Substitutions in a minibinder against a Burkholderiales universal stress protein

The target, a universal stress protein from Burkholderiales: MYQRILVPVDGSQPANKALAAALQMAKDFNGRVRLIHVVDELAGLSGYDLYGGYPGDLLELIRENGHKILDDAMATAQAAGVEADKVLSDNFGERLGEAVVDAAKRWNADLIVIGTHGRRGIGRVLLGSGAEQIIRLAPVPVLVVRSPESGKAAKAGT

The starting minibinder, 63 residues long: QPRYYIIAKTKEGLKMALKVVRWMYRRLFENGDFGAKNEDEAAEIFREVVRSFLRSARRVLSQ

A model of the two together, with the target as the first chain:
Amino acid sequence: MYQRILVPVDGSQPANKALAAALQMAKDFNGRVRLIHVVDELAGLSGYDLYGGYPGDLLELIRENGHKILDDAMATAQAAGVEADKVLSDNFGERLGEAVVDAAKRWNADLIVIGTHGRRGIGRVLLGSGAEQIIRLAPVPVLVVRSPESGKAAKAGT
Amino acid sequence: QPRYYIIAKTKEGLKMALKVVRWMYRRLFENGDFGAKNEDEAAEIFREVVRSFLRSARRVLSQ
């Protein structure tokens, strides 16, 4: 049975850990991964923005950064030998969770894998509005990979 | 050391989630994966994913 795993990526360490888990699963199940990056900066920019328009070069820089994040994730998937593709989601007014859920539906994902950065218990500490929205709205199971705090625990090295 | 949680909201989703839980068991105990340093840590990682699965199952199946 093929696995179609959707993995939101944002260049953060929690997202990278989630990607690693998803790639390992896809490899074991002979499945594939779709990488999605949501340009979250556009979520609050509906058609009623009073700034008179968006600086074109700012939007290009934001999209370029999104493509770099996706390219880095693609390189990781390719190095793992996993079939993968990528999608940049840059729709005005669309929240991260909505974009991820829509992408999962359109691609017929059977699993979403997300990373979180934990400082507290599972339900509260790291669920930014995007992760909570994904969990609430997802039409398929969500595997949450909680990374510990940066791992810079010790200052020892003394 | 990452921790893992699986959330499903439908009976169909629970079937897939169970496959993920079984896959994690094999990786943890047969391969020593997910950063587990020993069998006690592997058991702890597995216990957390199982608890999240059972929480989902209780919610879905009690509807």

At the site, the binder's first strand ran alongside a target strand, with binder Arg3, Tyr5 and Ile7 forming backbone hydrogen bonds to target Arg146, Val144 and Val142. The binder's first helix laid Met16, Val20, Trp23 and Arg27 across the neighboring surface, which included a target helix bearing Gln24, Met25, Asp28 and Phe29.

All structures and outcomes here were predicted by computation, and none was measured in an assay. Each step altered the current lead, the best design so far, and substitutions were carried forward only when they improved on it.

In step 1, modeling suggested that, with arginine in place of Val20, the binder lost much of its affinity. Valine had nestled among target Met25, Leu111 and Leu143, whereas the variant could not be placed reliably on the target. A long, charged side chain was probably a poor match for this hydrophobic patch.

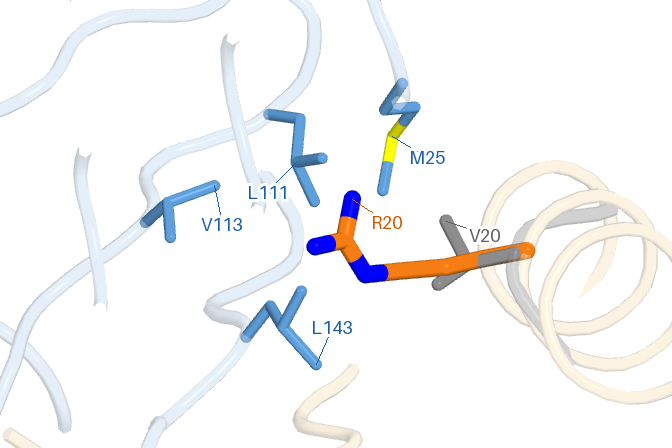
Arginine (orange) in place of Val20 (gray), overlaid on the earlier pose, with target Met25, Leu111, Val113 and Leu143 in blue. Only one of the repeated predictions is pictured each time, with dashes for its possible hydrogen bonds; the text follows the consensus of the predictions, so the two can differ.

Step 2 put valine in place of Trp23, and recognition of the target was predicted to continue about unaltered. Valine still touched target Met25, Asp28 and Phe29 but gave up Gln24 and the hydrogen bond to Asp28. New contacts from binder Met16 and Lys19 to target Phe29 may have compensated. The starting design remained the current lead.

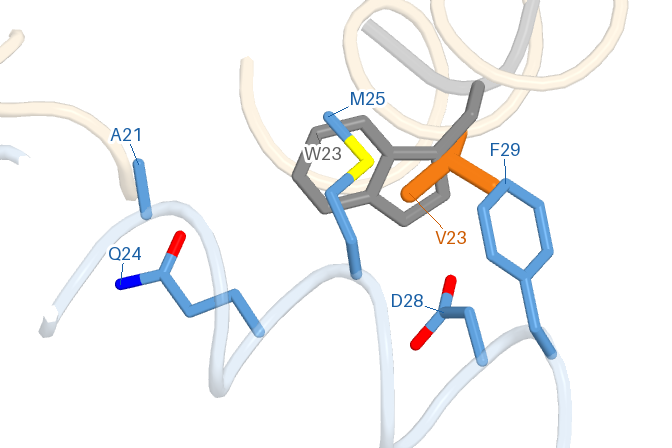
Valine in place of Trp23, beside target Gln24, Met25, Asp28 and Phe29.

In step 3, phenylalanine in place of Trp23 decreased the binder's predicted affinity. The ring met the same target residues as tryptophan but could not donate a hydrogen bond to Asp28. Since valine had lost that bond without penalty, its absence alone did not explain the result.

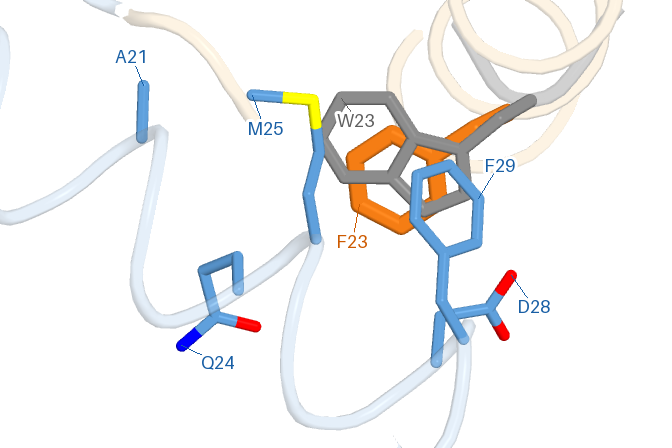
Phenylalanine in place of Trp23, beside target Gln24, Met25, Asp28 and Phe29.

Modeling of step 4 suggested that, with phenylalanine in place of Lys9 and threonine in place of Met16, the binder lost affinity. Lysine's hydrogen bonds to the backbone of target Ile135 and Arg136 gave way to nonpolar contact with Ala138 and Val140. Threonine kept target Pro141 but exchanged Gln3 and Asp110 for Tyr2. Either substitution could have been responsible.

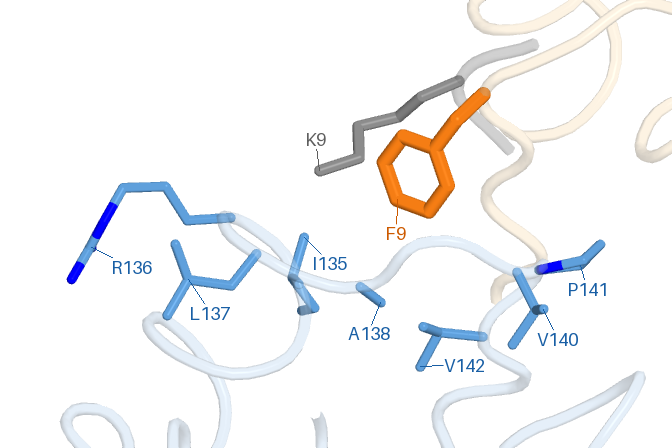
Phenylalanine in place of Lys9, near target Ile135, Arg136, Ala138 and Val140.

With tryptophan in place of Ile7 and tyrosine in place of Lys9, in step 5, recognition was expected to stay much the same. Tryptophan reached beyond target Ile135 to Leu127 and Val144. Tyrosine met target Ala138 and Val140 and kept the hydrogen bond to Ile135, though not to Arg136. The added contact brought no clear net benefit, and neither substitution was kept.

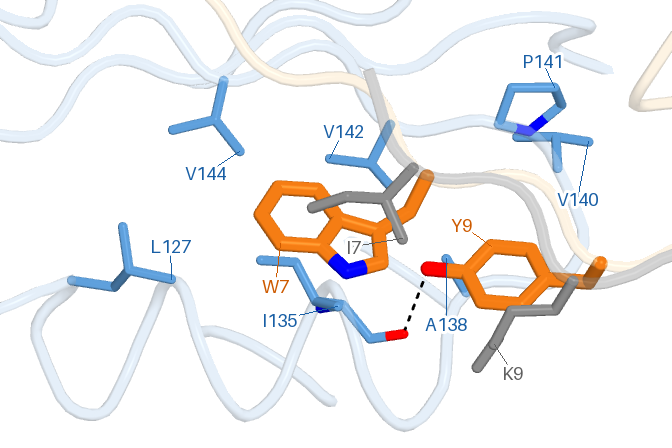
Tryptophan and tyrosine in place of Ile7 and Lys9, with target Leu127, Ile135, Ala138, Val140 and Val144.

In step 6, tryptophan in place of Tyr5 did not appreciably alter computed affinity. The larger ring added target Val125 and Leu127 to its neighbors Val144 and Arg146, and the backbone pairing held. There appeared to be room for a larger aromatic group, but little reward for it.

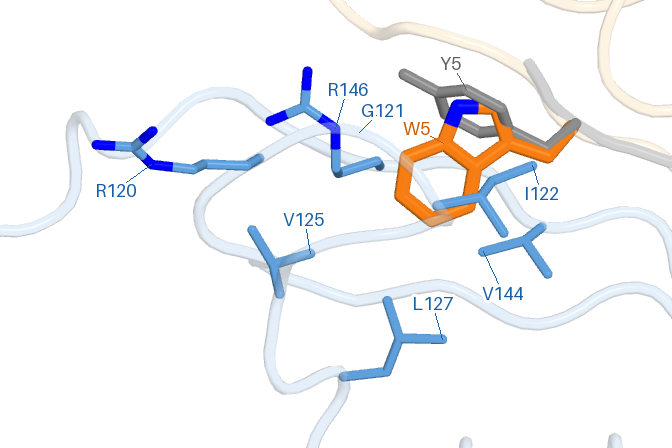
Tryptophan in place of Tyr5, with target Val125, Leu127, Val144 and Arg146.

In step 7, modeling suggested that the binder gained affinity with leucine in place of Pro2. Proline had only grazed target Val145, Arg146 and Pro148, while leucine settled against Lys17, Val145 and Ser147. Its longer reach probably buried nonpolar surface that the compact proline ring had left exposed. This variant became the current lead.

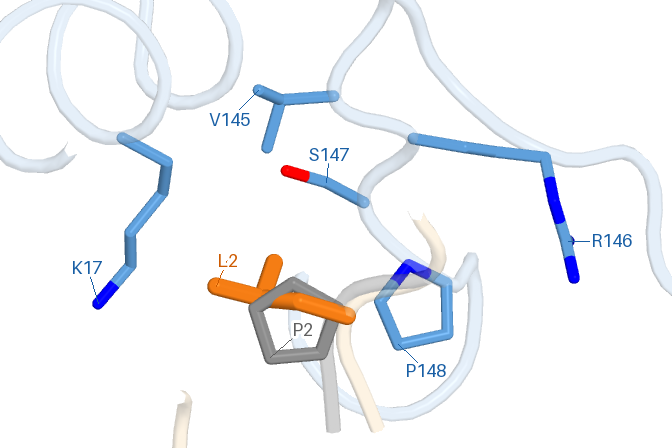
Leucine in place of Pro2, with target Lys17, Val145 and Ser147.

Step 8 put tryptophan in place of both Gln1 and Ile6, and recognition was predicted to deteriorate sharply. No dependable bound arrangement emerged. Gln1 had scarcely reached the target, whereas Ile6 had rested on target Leu143 from within the paired strand. Crowding at position 6 was therefore a plausible cause, although the substitutions were not tested separately.

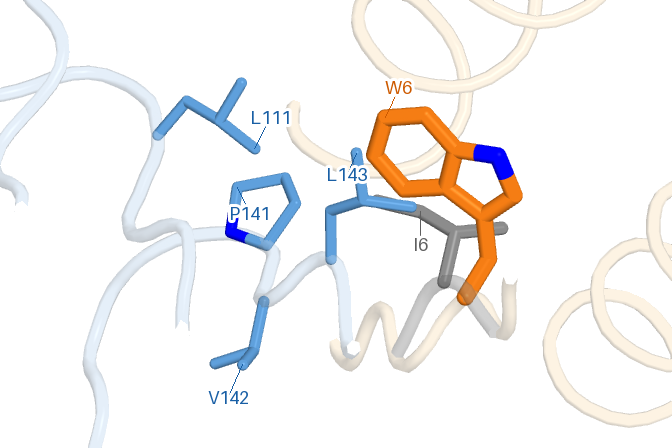
Tryptophan in place of Ile6, with target Leu111, Pro141, Val142 and Leu143.

In step 9, tryptophan in place of Lys9 together with leucine in place of Gly13 decreased modeled affinity. The binder adopted a different pose, in which neither new residue held a lasting contact. Lysine's hydrogen bonds to target Ile135 and Arg136 were gone, as was glycine's faint touch on Pro141. Either the lost bonds or the added bulk might have prompted the shift.

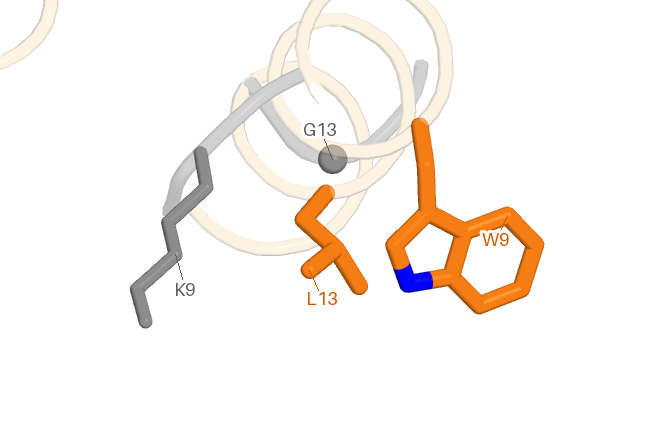
Tryptophan and leucine in place of Lys9 and Gly13, with the earlier binder overlaid on the new pose and no target residue near enough to show.

Modeling of step 10 indicated a gain in affinity with phenylalanine in place of Tyr4. Tyrosine had leaned on target Val145, and phenylalanine engaged Leu143 as well. Removing the hydroxyl probably let the ring sit more comfortably on these hydrophobic side chains. Although binder Arg27 lost its hydrogen bond to target Gln24, the variant became the current lead, carrying Leu2 and Phe4.

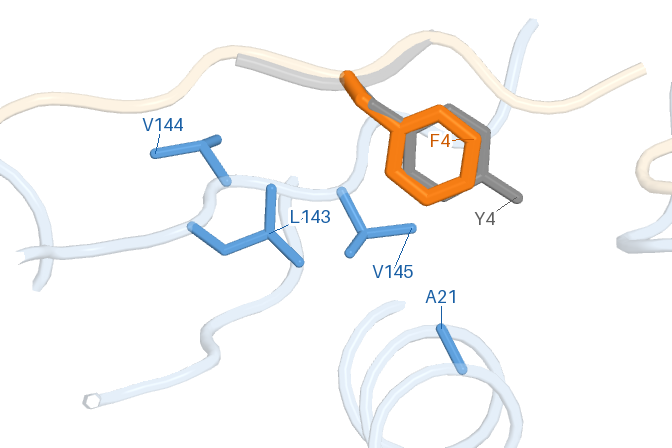
Phenylalanine in place of Tyr4, with target Ala21, Leu143 and Val145.

With leucine in place of Val20, in step 11, recognition was expected to deteriorate greatly. Leucine retained target Met25 and Leu143 but traded Leu111 for Tyr2. Binder Met16 and Ala17 also engaged target Tyr2, while binder Ile6 and Ala8 parted from target Leu143 and Pro141. Even one extra carbon seemed enough to disturb the seating of helix and strand.

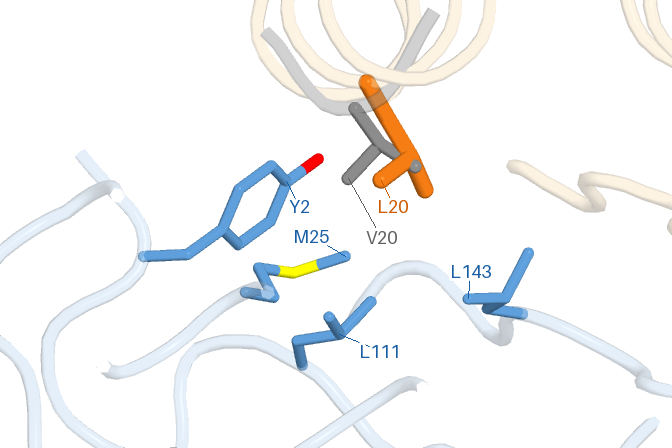
Leucine in place of Val20, among target Tyr2, Met25, Leu111 and Leu143.

In step 12, tyrosine in place of Phe4 and isoleucine in place of Tyr5 lowered predicted affinity. Position 4 lost target Leu143, undoing the change of step 10. Isoleucine preserved the backbone bond to target Val144 but lacked the ring's contacts with Val125, Val144 and Arg146, which may have added to the cost.

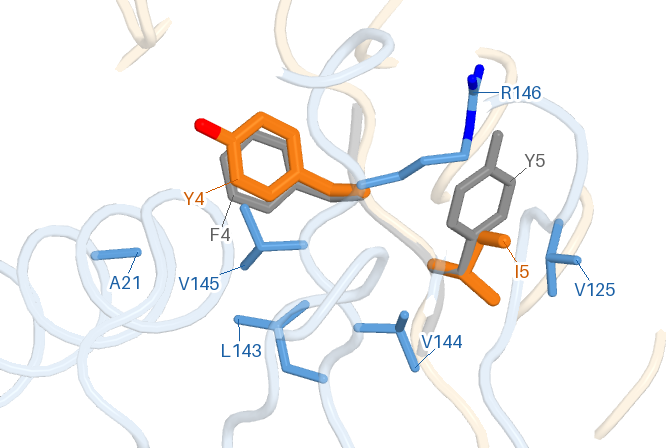
Tyrosine and isoleucine in place of Phe4 and Tyr5, with target Val125 and Leu143 through Arg146.

In step 13, modeling suggested that the binder retained its affinity with leucine in place of Ile6. Both side chains lay against target Leu143, consistent with their similar size and chemistry. Elsewhere, target Arg120 formed a salt bridge with binder Glu48 but also approached the like charge of binder Arg3. The current lead was unchanged.

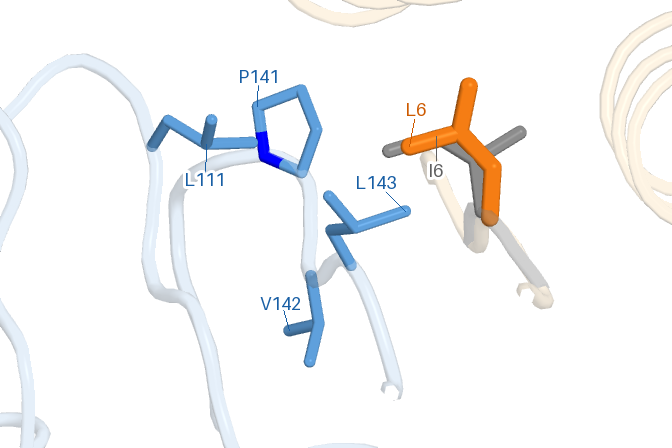
Leucine in place of Ile6, with target Leu111, Pro141, Val142 and Leu143.

Step 14 put valine in place of Ile7 and leucine in place of Phe34, and recognition was predicted to remain about level. Valine preserved both the contact with target Ile135 and the backbone bond to Val142. Binder position 34 had no persistent contact with the target before or after. Neither substitution was adopted at this step.

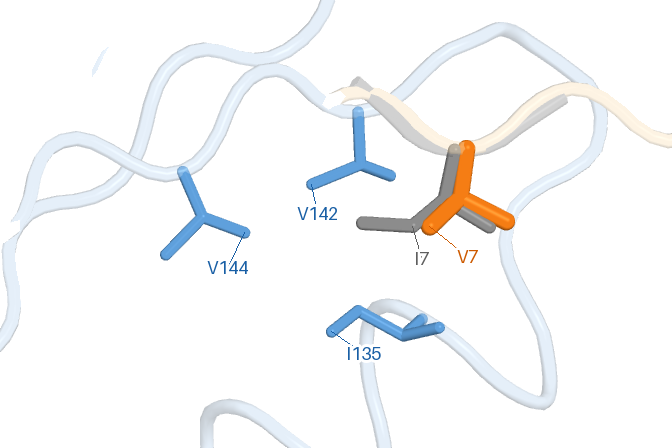
Valine in place of Ile7, with target Ile135, Val142 and Val144.

In step 15, serine in place of Gln1 and valine in place of Ile7 increased computed affinity. Local contacts did not explain the gain: serine, like glutamine, only brushed target Arg146 and Pro148, and valine behaved as isoleucine had. A new salt bridge between binder Glu48 and target Arg146 may have helped, but neither substitution could be credited alone. Both joined the current lead.

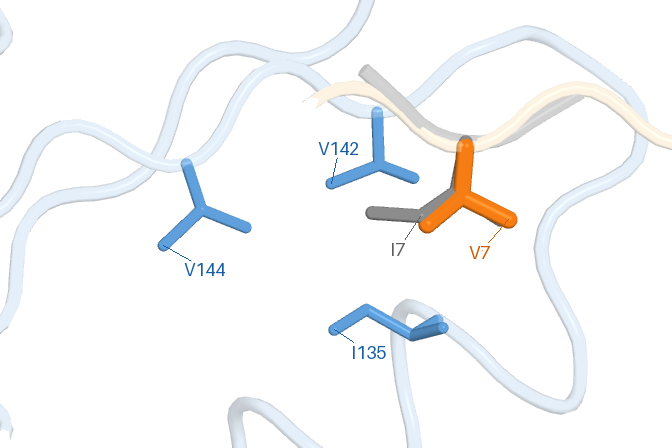
Valine in place of Ile7, with target Ile135, Val142 and Val144.

Modeling of step 16 suggested that the binder lost affinity with glutamine in place of Arg3. Glutamine removed a positive charge near target Arg146, kept the backbone pairing and added a hydrogen bond to that residue. However, the salt bridge from binder Glu48 to target Arg146 disappeared, which may have outweighed the local gains.

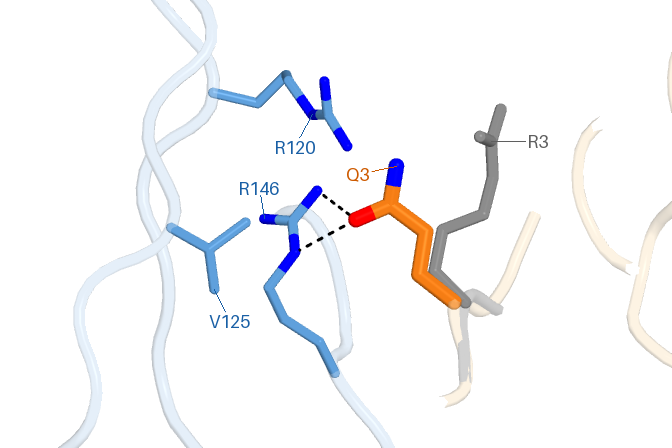
Glutamine in place of Arg3, near target Arg120, Val125 and Arg146.

Step 17 again put valine in place of Trp23, and recognition was predicted to deteriorate severely. As in step 2, target Gln24 and the hydrogen bond to Asp28 were lost, but now valine missed Met25 too. That lost hydrophobic contact may have contributed to the difference. A substitution tolerated in one sequence could evidently be costly in a close relative.

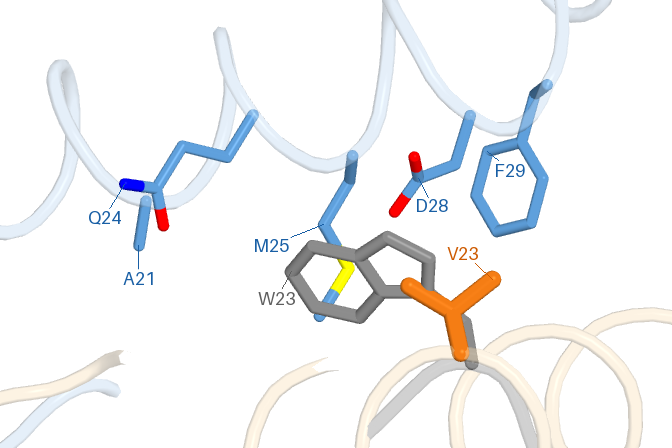
Valine in place of Trp23, beside target Ala21, Gln24, Met25, Asp28 and Phe29.

In step 18, methionine in place of Arg26 left modeled affinity essentially unchanged. Arginine had skimmed target Phe29, and methionine only skimmed Asp28. The position seemed too peripheral for its charge to matter much, and arginine stayed.

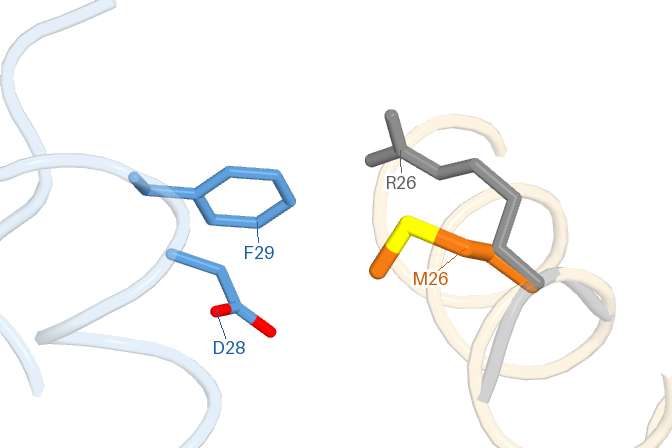
Methionine in place of Arg26, near target Asp28 and Phe29.

In step 19, modeling pointed to a loss of affinity with leucine in place of Arg3. Leucine still lay against target Arg146 and bonded to its backbone, but binder Glu48 again lost its salt bridge. With polar and nonpolar replacements sharing this result, Arg3 plausibly helped to position that charge pair.

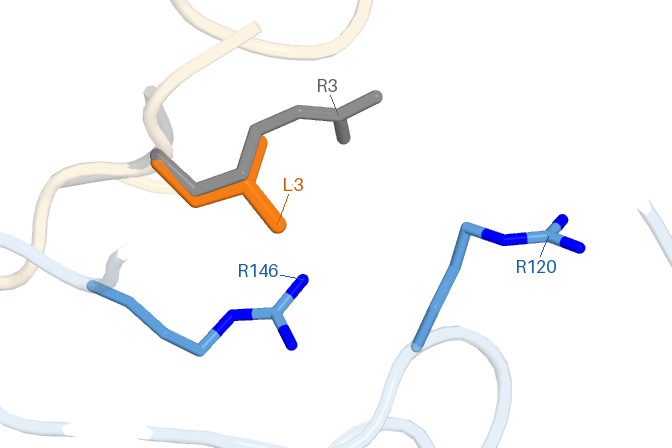
Leucine in place of Arg3, near target Arg120 and Arg146.

The best design overall came from step 15 and carried serine in place of Gln1, leucine in place of Pro2, phenylalanine in place of Tyr4 and valine in place of Ile7. Its interface was modeled with confidence, and its predicted binding was far better than that of the start.

Its sequence: SLRFYIVAKTKEGLKMALKVVRWMYRRLFENGDFGAKNEDEAAEIFREVVRSFLRSARRVLSQ

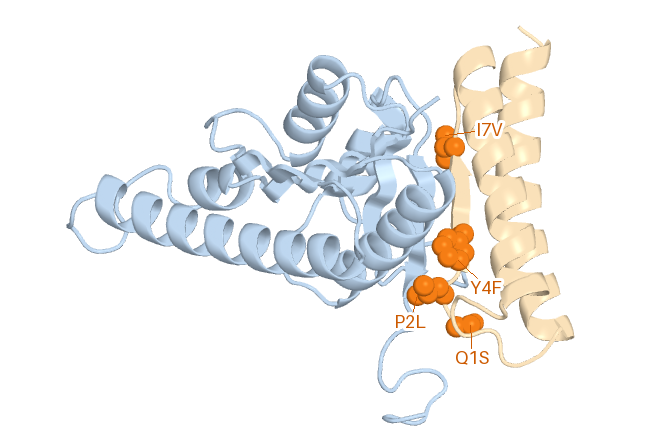
The final complex, with the target pale blue, the binder pale orange and side chains that differ from the start as orange spheres.

For this target, the predictions favored a binder strand paired with the backbone of target Val142, Val144 and Arg146. Along the binder, they preferred leucine at position 2 and phenylalanine at 4, covering target Val145 and its neighbors. An aromatic ring served at 5, a medium aliphatic residue served at 6, and valine sufficed at 7, alongside serine at 1. Enlarging position 5, or positions 7 and 9 together, brought no clear gain.

On the binder helix, the predictions favored a small hydrophobic valine at 20, against target Met25, Leu111 and Leu143, and tryptophan at 23, spanning the target helix and bonding to Asp28. The best design also kept binder Met16 against target Pro141, binder Lys9 bonded to the target backbone, and salt bridges from binder Arg27 and Glu48 to target Asp28 and Arg146. The models argued against charge or extra bulk at 20, a smaller residue at 23 and removal of the charge at 3. Less certainly, since the evidence came from paired substitutions, they also discouraged tryptophan at 6 and the loss of all hydrogen bonding at 9.